Engineer: The target is ferrous iron transport protein A, from bacteria: MYMSCLKIGGEYMSDKEVVSLLHMKSGSRGQVVEITGGIGFQSHLDSLGIRRGKIVQKLAAHPLRGPIVIELDGTRIAIGRRMANRILLKELGANRT

The starting nanobody, numbered sequentially along its chain, is: QVQLQESGGGLVQPGGSLRLSCAASGLTLRYRSMGWFRQAPGKEREFVAMIRRNDGSTDYADSVKGRFTISRDNGKNTVYLQMDSLKPEDTAVYYCAAVVSNSRGLLSESDYDSWGQGTQVTVSS

Predicted complex (target, then binder):
Amino acid sequence: MYMSCLKIGGEYMSDKEVVSLLHMKSGSRGQVVEITGGIGFQSHLDSLGIRRGKIVQKLAAHPLRGPIVIELDGTRIAIGRRMANRILLKELGANRT
Amino acid sequence: QVQLQESGGGLVQPGGSLRLSCAASGLTLRYRSMGWFRQAPGKEREFVAMIRRNDGSTDYADSVKGRFTISRDNGKNTVYLQMDSLKPEDTAVYYCAAVVSNSRGLLSESDYDSWGQGTQVTVSS
């Protein structure tokens, strides 16, 4: 059914906006849609407050190969690049009112 | 644990058919482009087929065009490779692969970051 893929005016924006935290644009916000991994990995991220549905902001990353820093619920969390690549988000754009 | 698990391989006569399946756990295929690669003994792993995540567009290696069909069922979190008119040259270990990307190409094994263990396909009399 074509209507479920794209609609006029954009509500059914495609999964093409899904990116990993590693590749999400710095300064942007994203809503977590998947944590790629088994139960243990998902529980680990949940203990940090990172779970499906959460909105996080990617702060400016270390210029080269450093950890990815996010802001979540007023707290800054440093995420290793391998872990960041397993957190998929629907990118929401830069901070807005 | 992330796991791609291939199945459906086996021994088949020339001209026969097989359907390979790749079931995923720990990742959602809907967010990924998927590929099939194969490796014959003593050869490098080569691209066979891919299907893009957003529009389902496909590409095939020239050696399998018209004989192989990649498809997926996002509801079952599974990708398939239907292999018809099999030839002895198709004998190889077949690997399923995945990547969070909608880029053009995705025809090289280095484009993919999740891999299955492989399933053997043997075409012989």
């Amino acid at each position: 059914m074509y209507m479920s893929c794209l609609k006029i005016g954009g509500e059914y924006m495609s999964d093409k906006e899904v990116v990993s935290l590693l590749h999400m644009k710095s300064g942007s916000r994203g809503q977590v849609v998947e944590i790629t991994g088994g139960i243990g990995f998902q529980s680990h991220l949940d203990s940090l407050g990172i779970r499906r549905g959460k909105i996080v902001q990617k702060l400016a990353a270390h210029p080269l190969r450093g950890p990815i820093v996010i802001e979540l619920d007023g707290t800054r969390i440093a995420i290793g690049r391998r872990m960041a690549n397993r957190i998929l988000l629907k990118e929401l754009g830069a901070n807005r009112t | 644990q992330v796991q791609l698990q291939e199945s459906g391989g086996g021994l088949v006569q020339p001209g026969g058919s097989l359907r390979l399946s790749c079931a995923a756990s720990g990742l959602t295929l809907r967010y990924r482009s998927m590929g099939w690669f194969r490796q014959a003994p003593g050869k490098e792993r080569e691209f066979v087929a891919m299907i893009r995540r957003n529009d389902g567009s496909t590409d095939y290696a020239d050696s399998v065009k018209g004989r192989f069909t990649i498809s997926r069922d996002n509801g079952k979190n599974t990708v398939y490779l239907q292999m018809d008119s099999l030839k002895p040259e198709d004998t190889a270990v077949y690997y399923c692969a995945a990547v969070v990307s909608n880029s053009r190409g995705l025809l090289s094994e280095s484009d993919y970051d999740s891999w299955g263990q492989g399933t053997q396909v043997t075409v012989s009399s």

Analyst: Every structure and outcome here is predicted by computation, not measured.

Engineer: The first round pairs Tyr31→Phe with Arg32→Tyr in the binder's CDR1. How does it fare?

Analyst: It ranks far lower, so the start remains the working design. Tyr31 rests against the target's Val18, Val33, Glu34 and Leu88, while Arg32 forms a salt bridge with Glu34 and a hydrogen bond to Thr36. The variant has no reliable placement. It sheds a hydroxyl and a positive charge together, so neither swap can be singled out.

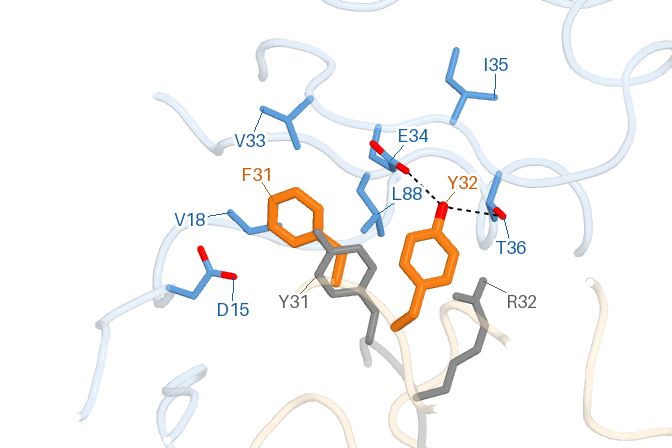
Tyr31→Phe and Arg32→Tyr near target Val18, Val33, Glu34, Thr36 and Leu88, with old side chains gray, new ones orange and target residues blue. The close-ups each come from a single predicted structure, whose polar contacts are dashed; the text follows the consensus of the predictions, so the two can differ.

Engineer: What about Arg30→Ser, in the same loop?

Analyst: That comes out ahead in the prediction and becomes the working design. Arg30 has a salt bridge with the target's Asp15, whereas serine makes no lasting contact. The binder's framework Val2 also gains contact with target Gly37. The salt bridge is evidently dispensable, perhaps because an exposed, flexible ion pair contributes little.

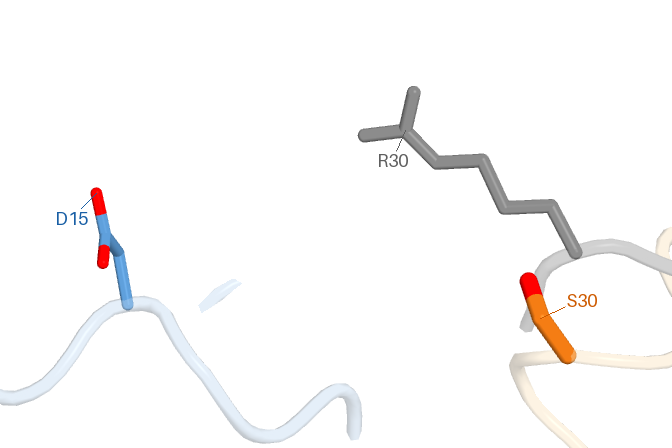
Arg30→Ser beside target Asp15.

Engineer: And Arg53→Ser in CDR2?

Analyst: The design ranks much lower, and Arg53 stays. This arginine pairs with the target's Glu17 and hydrogen-bonds to the backbone of Val18. With serine, no dependable binding mode emerges, probably because it has neither the reach nor the charge to replace those links.

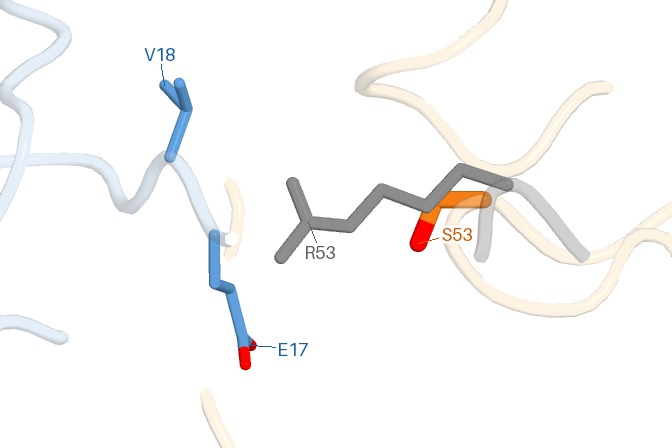
Arg53→Ser, laid onto the earlier pose, with target Glu17 and Val18.

Engineer: Next are Gly26→Ala and Tyr31→Arg, both in CDR1.

Analyst: Together they fall far behind in the prediction and are dropped. Gly26 only grazes the target's Glu34 and Thr36, while Tyr31 covers a largely nonpolar patch. The variant cannot be placed with confidence. A charge may suit that patch poorly, but losing glycine's flexibility could also matter.

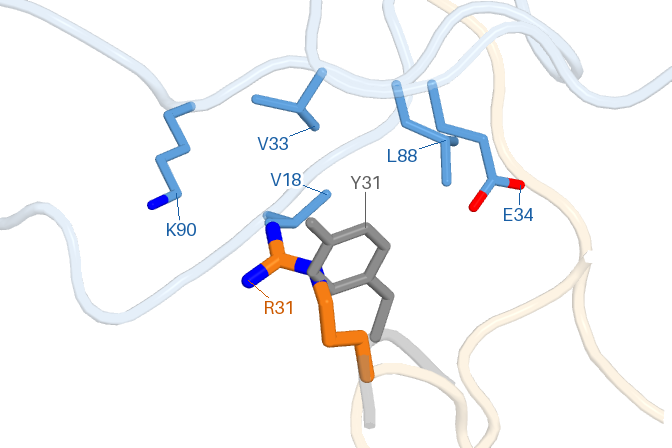
Tyr31→Arg, laid onto the earlier pose, near target Val18, Val33, Glu34 and Leu88.

Engineer: How about Thr28→Arg in CDR1 with Ser114→Asp in CDR3?

Analyst: This pair ranks far higher, and both swaps enter the working design. Ser114 has no stable partner, but aspartate forms a salt bridge with Arg86, in a target helix. Arg28 keeps the backbone hydrogen bond to target Glu34 and loses the one from threonine's side chain. The new charge pair is the likelier benefit, though this round cannot separate the swaps.

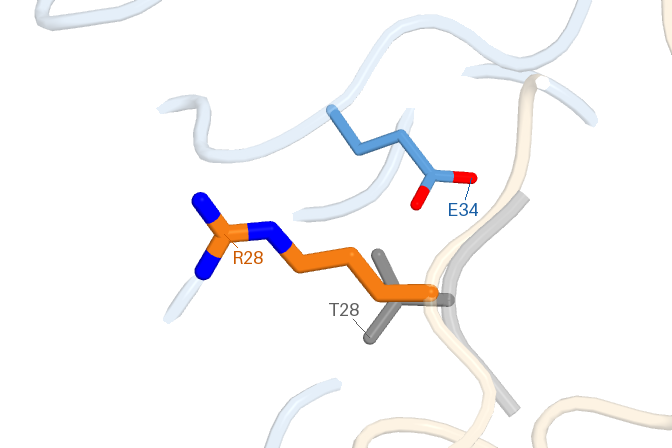
Thr28→Arg beside target Glu34.

Engineer: What does Val100→Trp do in CDR3?

Analyst: It ranks far lower, so valine is kept. Val100 nestles against Val19 and Leu88 on the target's strands, and the tryptophan variant finds no convincing position. Both side chains are hydrophobic, which suggests the large ring simply lacks room.

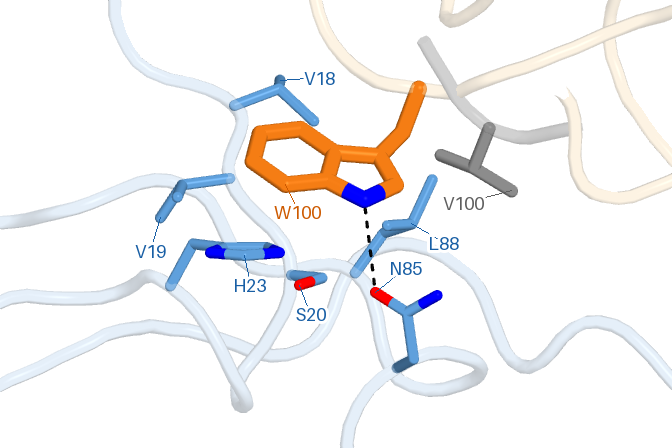
Val100→Trp near target Val18, Val19, Asn85 and Leu88.

Engineer: Suppose we take Arg28→Thr, with Asp114 still in place?

Analyst: The prediction puts it ahead, making it the working design. The backbone bond to the target's Glu34 persists, and threonine's hydroxyl bonds to that residue again. A short, well-placed donor seems more useful here than a long, positive one. This also isolates Ser114→Asp as the source of the earlier gain.

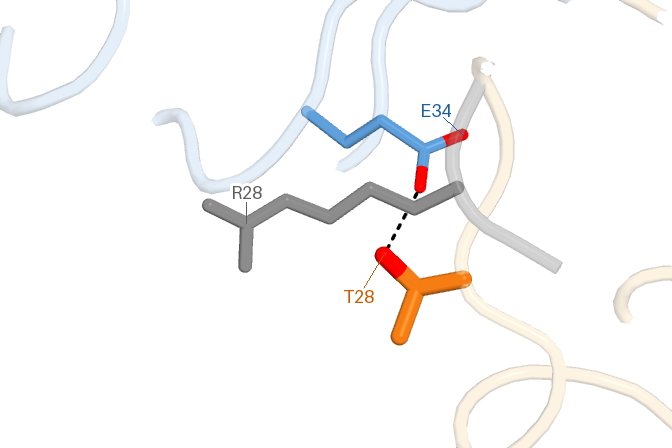
Arg28→Thr beside target Glu34.

Engineer: What happens with Leu27→Ile in CDR1?

Analyst: It comes out far behind in the prediction, and leucine stays. Either residue only brushes the target's Glu34 and Thr36, although the binder's Val2 loses contact with target Gly37. The contacts hardly explain so large a drop. Isoleucine branches closer to the backbone and may disturb the loop's shape.

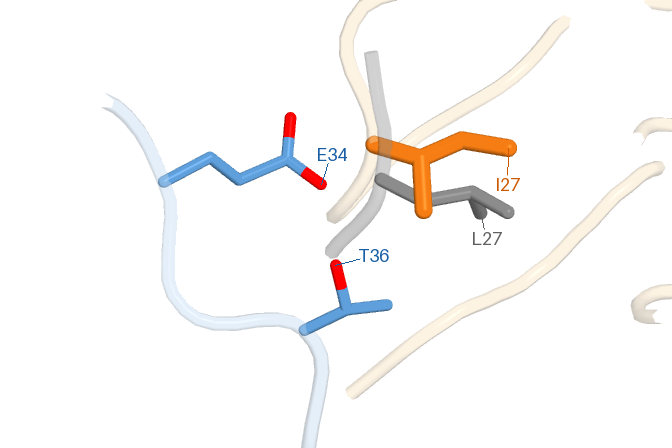
Leu27→Ile near target Glu34 and Thr36.

Engineer: And Asp113→Tyr in CDR3?

Analyst: That ranks much lower and is set aside. Asp113 hydrogen-bonds to the target's Asn85, while tyrosine finds no consistent partner. The binder's Leu27 gains contact with target Thr36, apparently without compensating. A compact carboxylate probably meets Asn85 in a way the bulky ring cannot.

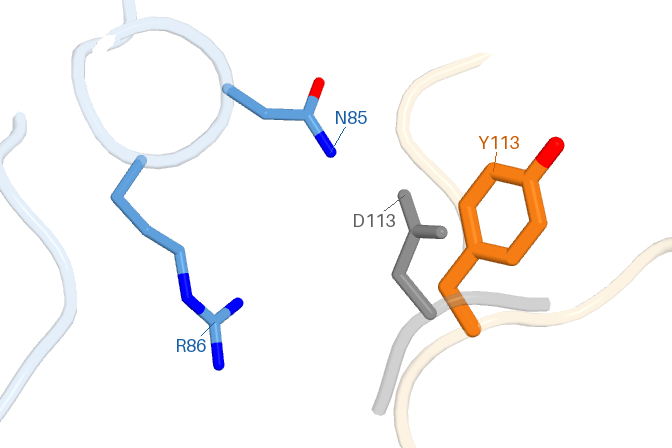
Asp113→Tyr near target Asn85 and Arg86.

Engineer: What if Leu27→Ile comes with Asp113→Ser?

Analyst: The combination lands far behind in the prediction, leaving the working design unchanged. Leu27's light touch on the target and Asp113's bond to target Asn85 give way to an uncertain placement. Since Ile27 is already costly alone, this says little about serine.

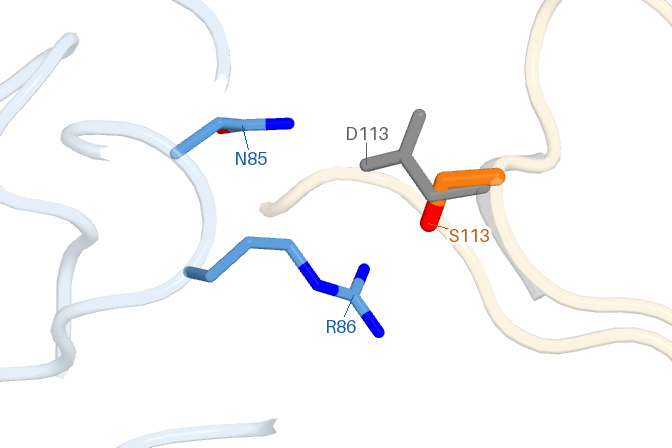
Asp113→Ser, laid onto the earlier pose, near target Asn85 and Arg86.

Engineer: How does Arg32→Phe fare in CDR1?

Analyst: It ranks far lower, and arginine remains. Phenylalanine can supply neither the salt bridge to the target's Glu34 nor the hydrogen bond to Thr36, and no trustworthy complex is predicted. As with the earlier variant carrying Tyr32, a ring seems a poor substitute for a charged donor.

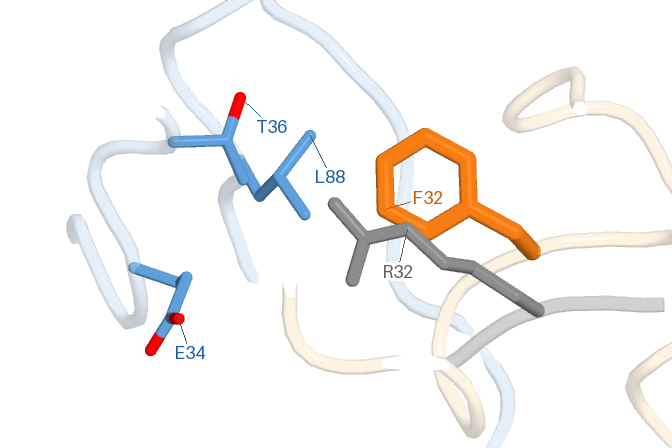
Arg32→Phe near target Glu34, Thr36 and Leu88.

Engineer: Now take Thr28→Asn together with Tyr31→Ile.

Analyst: They rank much lower, and neither is kept. Asn28 retains only the backbone bond to the target's Glu34. Ile31 touches target Val18 and Glu34 but misses Val33, which tyrosine reaches. The binder's Val100 also loses target Val19, and its Asp113 loses target Asn85. Either swap might be shifting the wider interface.

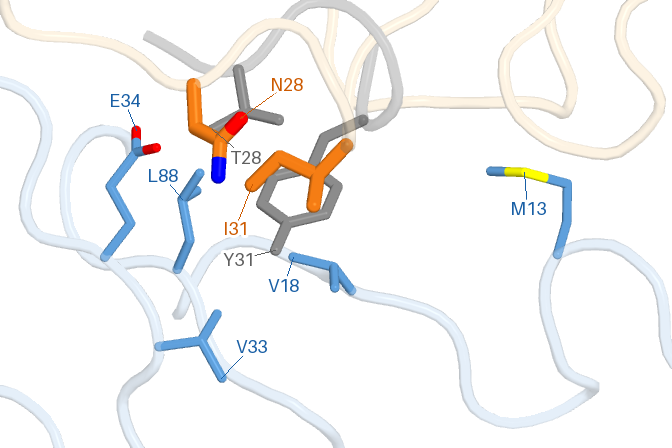
Tyr31→Ile and Thr28→Asn near target Val18, Val33, Glu34 and Leu88.

Engineer: What about Arg53→Leu in CDR2 plus Asp113→Met in CDR3?

Analyst: The prediction leaves this pair far behind, so both are discarded. Nonpolar side chains replace the binder's links to target Glu17, the Val18 backbone and Asn85, and no settled placement results. That fits the earlier single swaps at these positions, though the loss cannot be apportioned.

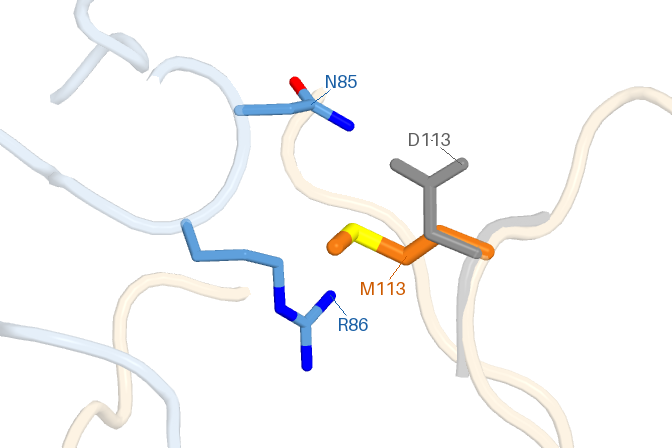
Asp113→Met, laid onto the earlier pose, near target Asn85 and Arg86.

Engineer: And Asp55→Glu in CDR2 with Asp114→Ala in CDR3?

Analyst: This variant ranks far lower, and both aspartates stay. Asp55 has no regular contact with the target, whereas Asp114 pairs with its Arg86. The new complex is too uncertain to read. Removing the salt bridge is the natural suspect, but Glu55 is not assessed alone.

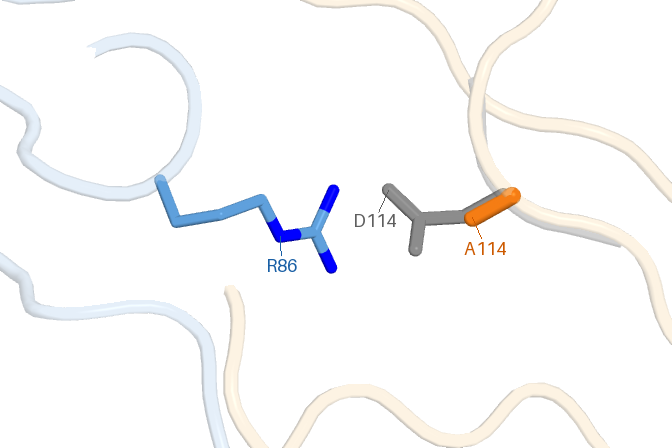
Asp114→Ala, laid onto the earlier pose, beside target Arg86.

Engineer: What does Gly26→Arg do in CDR1?

Analyst: It comes out behind in the prediction, so glycine is retained. Arginine extends glycine's faint contact with the target's Glu34 and Thr36 to Gly37, Ile39 and Gln42, all of it glancing. Meanwhile the binder's Val2 loses target Gly37, and its Arg32 loses the bond to target Thr36. It appears to trade well-formed contacts for loose ones.

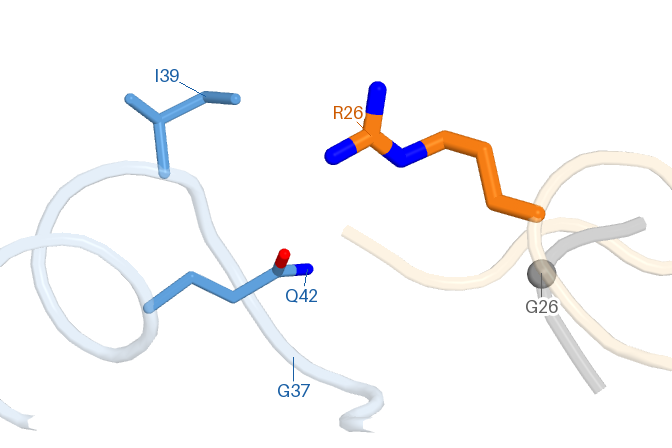
Gly26→Arg near target Gly37, Ile39 and Gln42.

Engineer: How about Tyr31→Met by itself?

Analyst: Methionine ranks far lower and is not adopted. Tyrosine spans the target's Val18, Val33 and Glu34, but methionine holds only Val18. A flexible chain probably cannot cover the surface that the broad ring does.

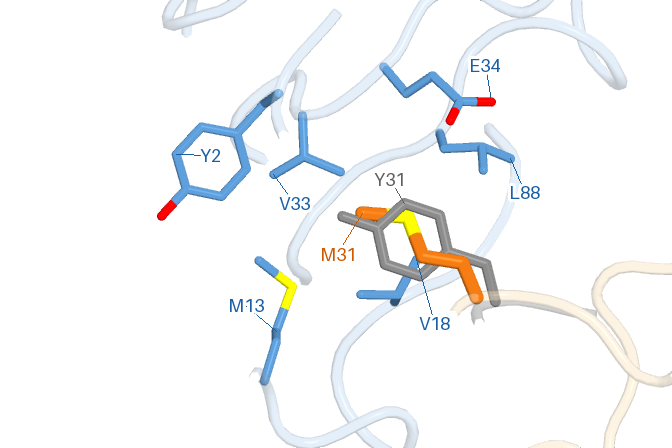
Tyr31→Met near target Val18, Val33, Glu34 and Leu88.

Engineer: And Tyr31→Leu?

Analyst: It too comes out far behind in the prediction, and Tyr31 stays. Leucine keeps the target's Val18 while losing Val33 and Glu34. Hydrophobicity alone seems insufficient. Whether tyrosine's hydroxyl matters remains open, since phenylalanine appears only alongside another swap.

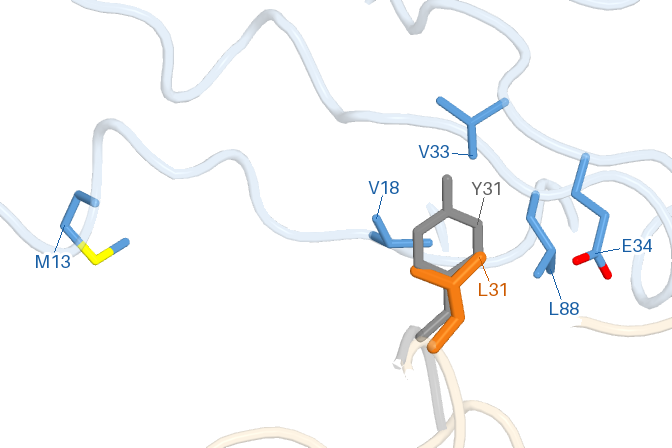
Tyr31→Leu near target Val18, Val33, Glu34 and Leu88.

Engineer: Which design is best overall?

Analyst: The one carrying Arg30→Ser and Ser114→Asp, which ranks far higher than the start and has a confidently predicted interface: QVQLQESGGGLVQPGGSLRLSCAASGLTLSYRSMGWFRQAPGKEREFVAMIRRNDGSTDYADSVKGRFTISRDNGKNTVYLQMDSLKPEDTAVYYCAAVVSNSRGLLSESDYDDWGQGTQVTVSS

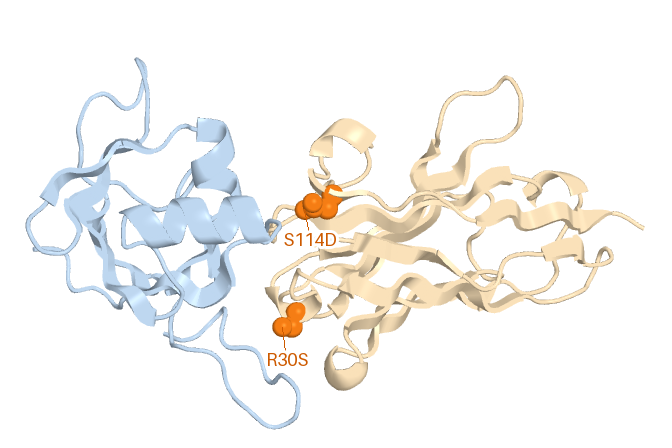
The final complex, with the target pale blue, the binder pale orange and the side chains that differ from the start as orange spheres.

Engineer: So what does this target want from a binder?

Analyst: The predictions favor nonpolar contact with its strands, flanked by well-placed polar groups. The binder's Tyr31 lays a broad ring across target Val18, Val33 and Glu34, while a small hydrophobic side chain, Val100, fits against target Val18, Val19 and Leu88. The binder's Val2 rests against target Thr36 and Gly37.

Around these, the binder's Arg32 and Arg53 supply long, positive side chains for target Glu34 and Glu17, and also bond to target Thr36 and the Val18 backbone, respectively. Its Thr28 offers Glu34 a short hydroxyl donor. In CDR3, the predictions favor aspartates at 113 and 114, facing the target's Asn85 and Arg86. At binder position 30, serine is preferred to arginine despite the lost salt bridge.

They disfavor removing the binder's charge at 32, 53 or 113, tryptophan at 100, and aliphatic replacements for Tyr31. Gly26 and Leu27 are also best left alone, because even residues that scarcely meet the target may hold a loop in the shape its neighbors need.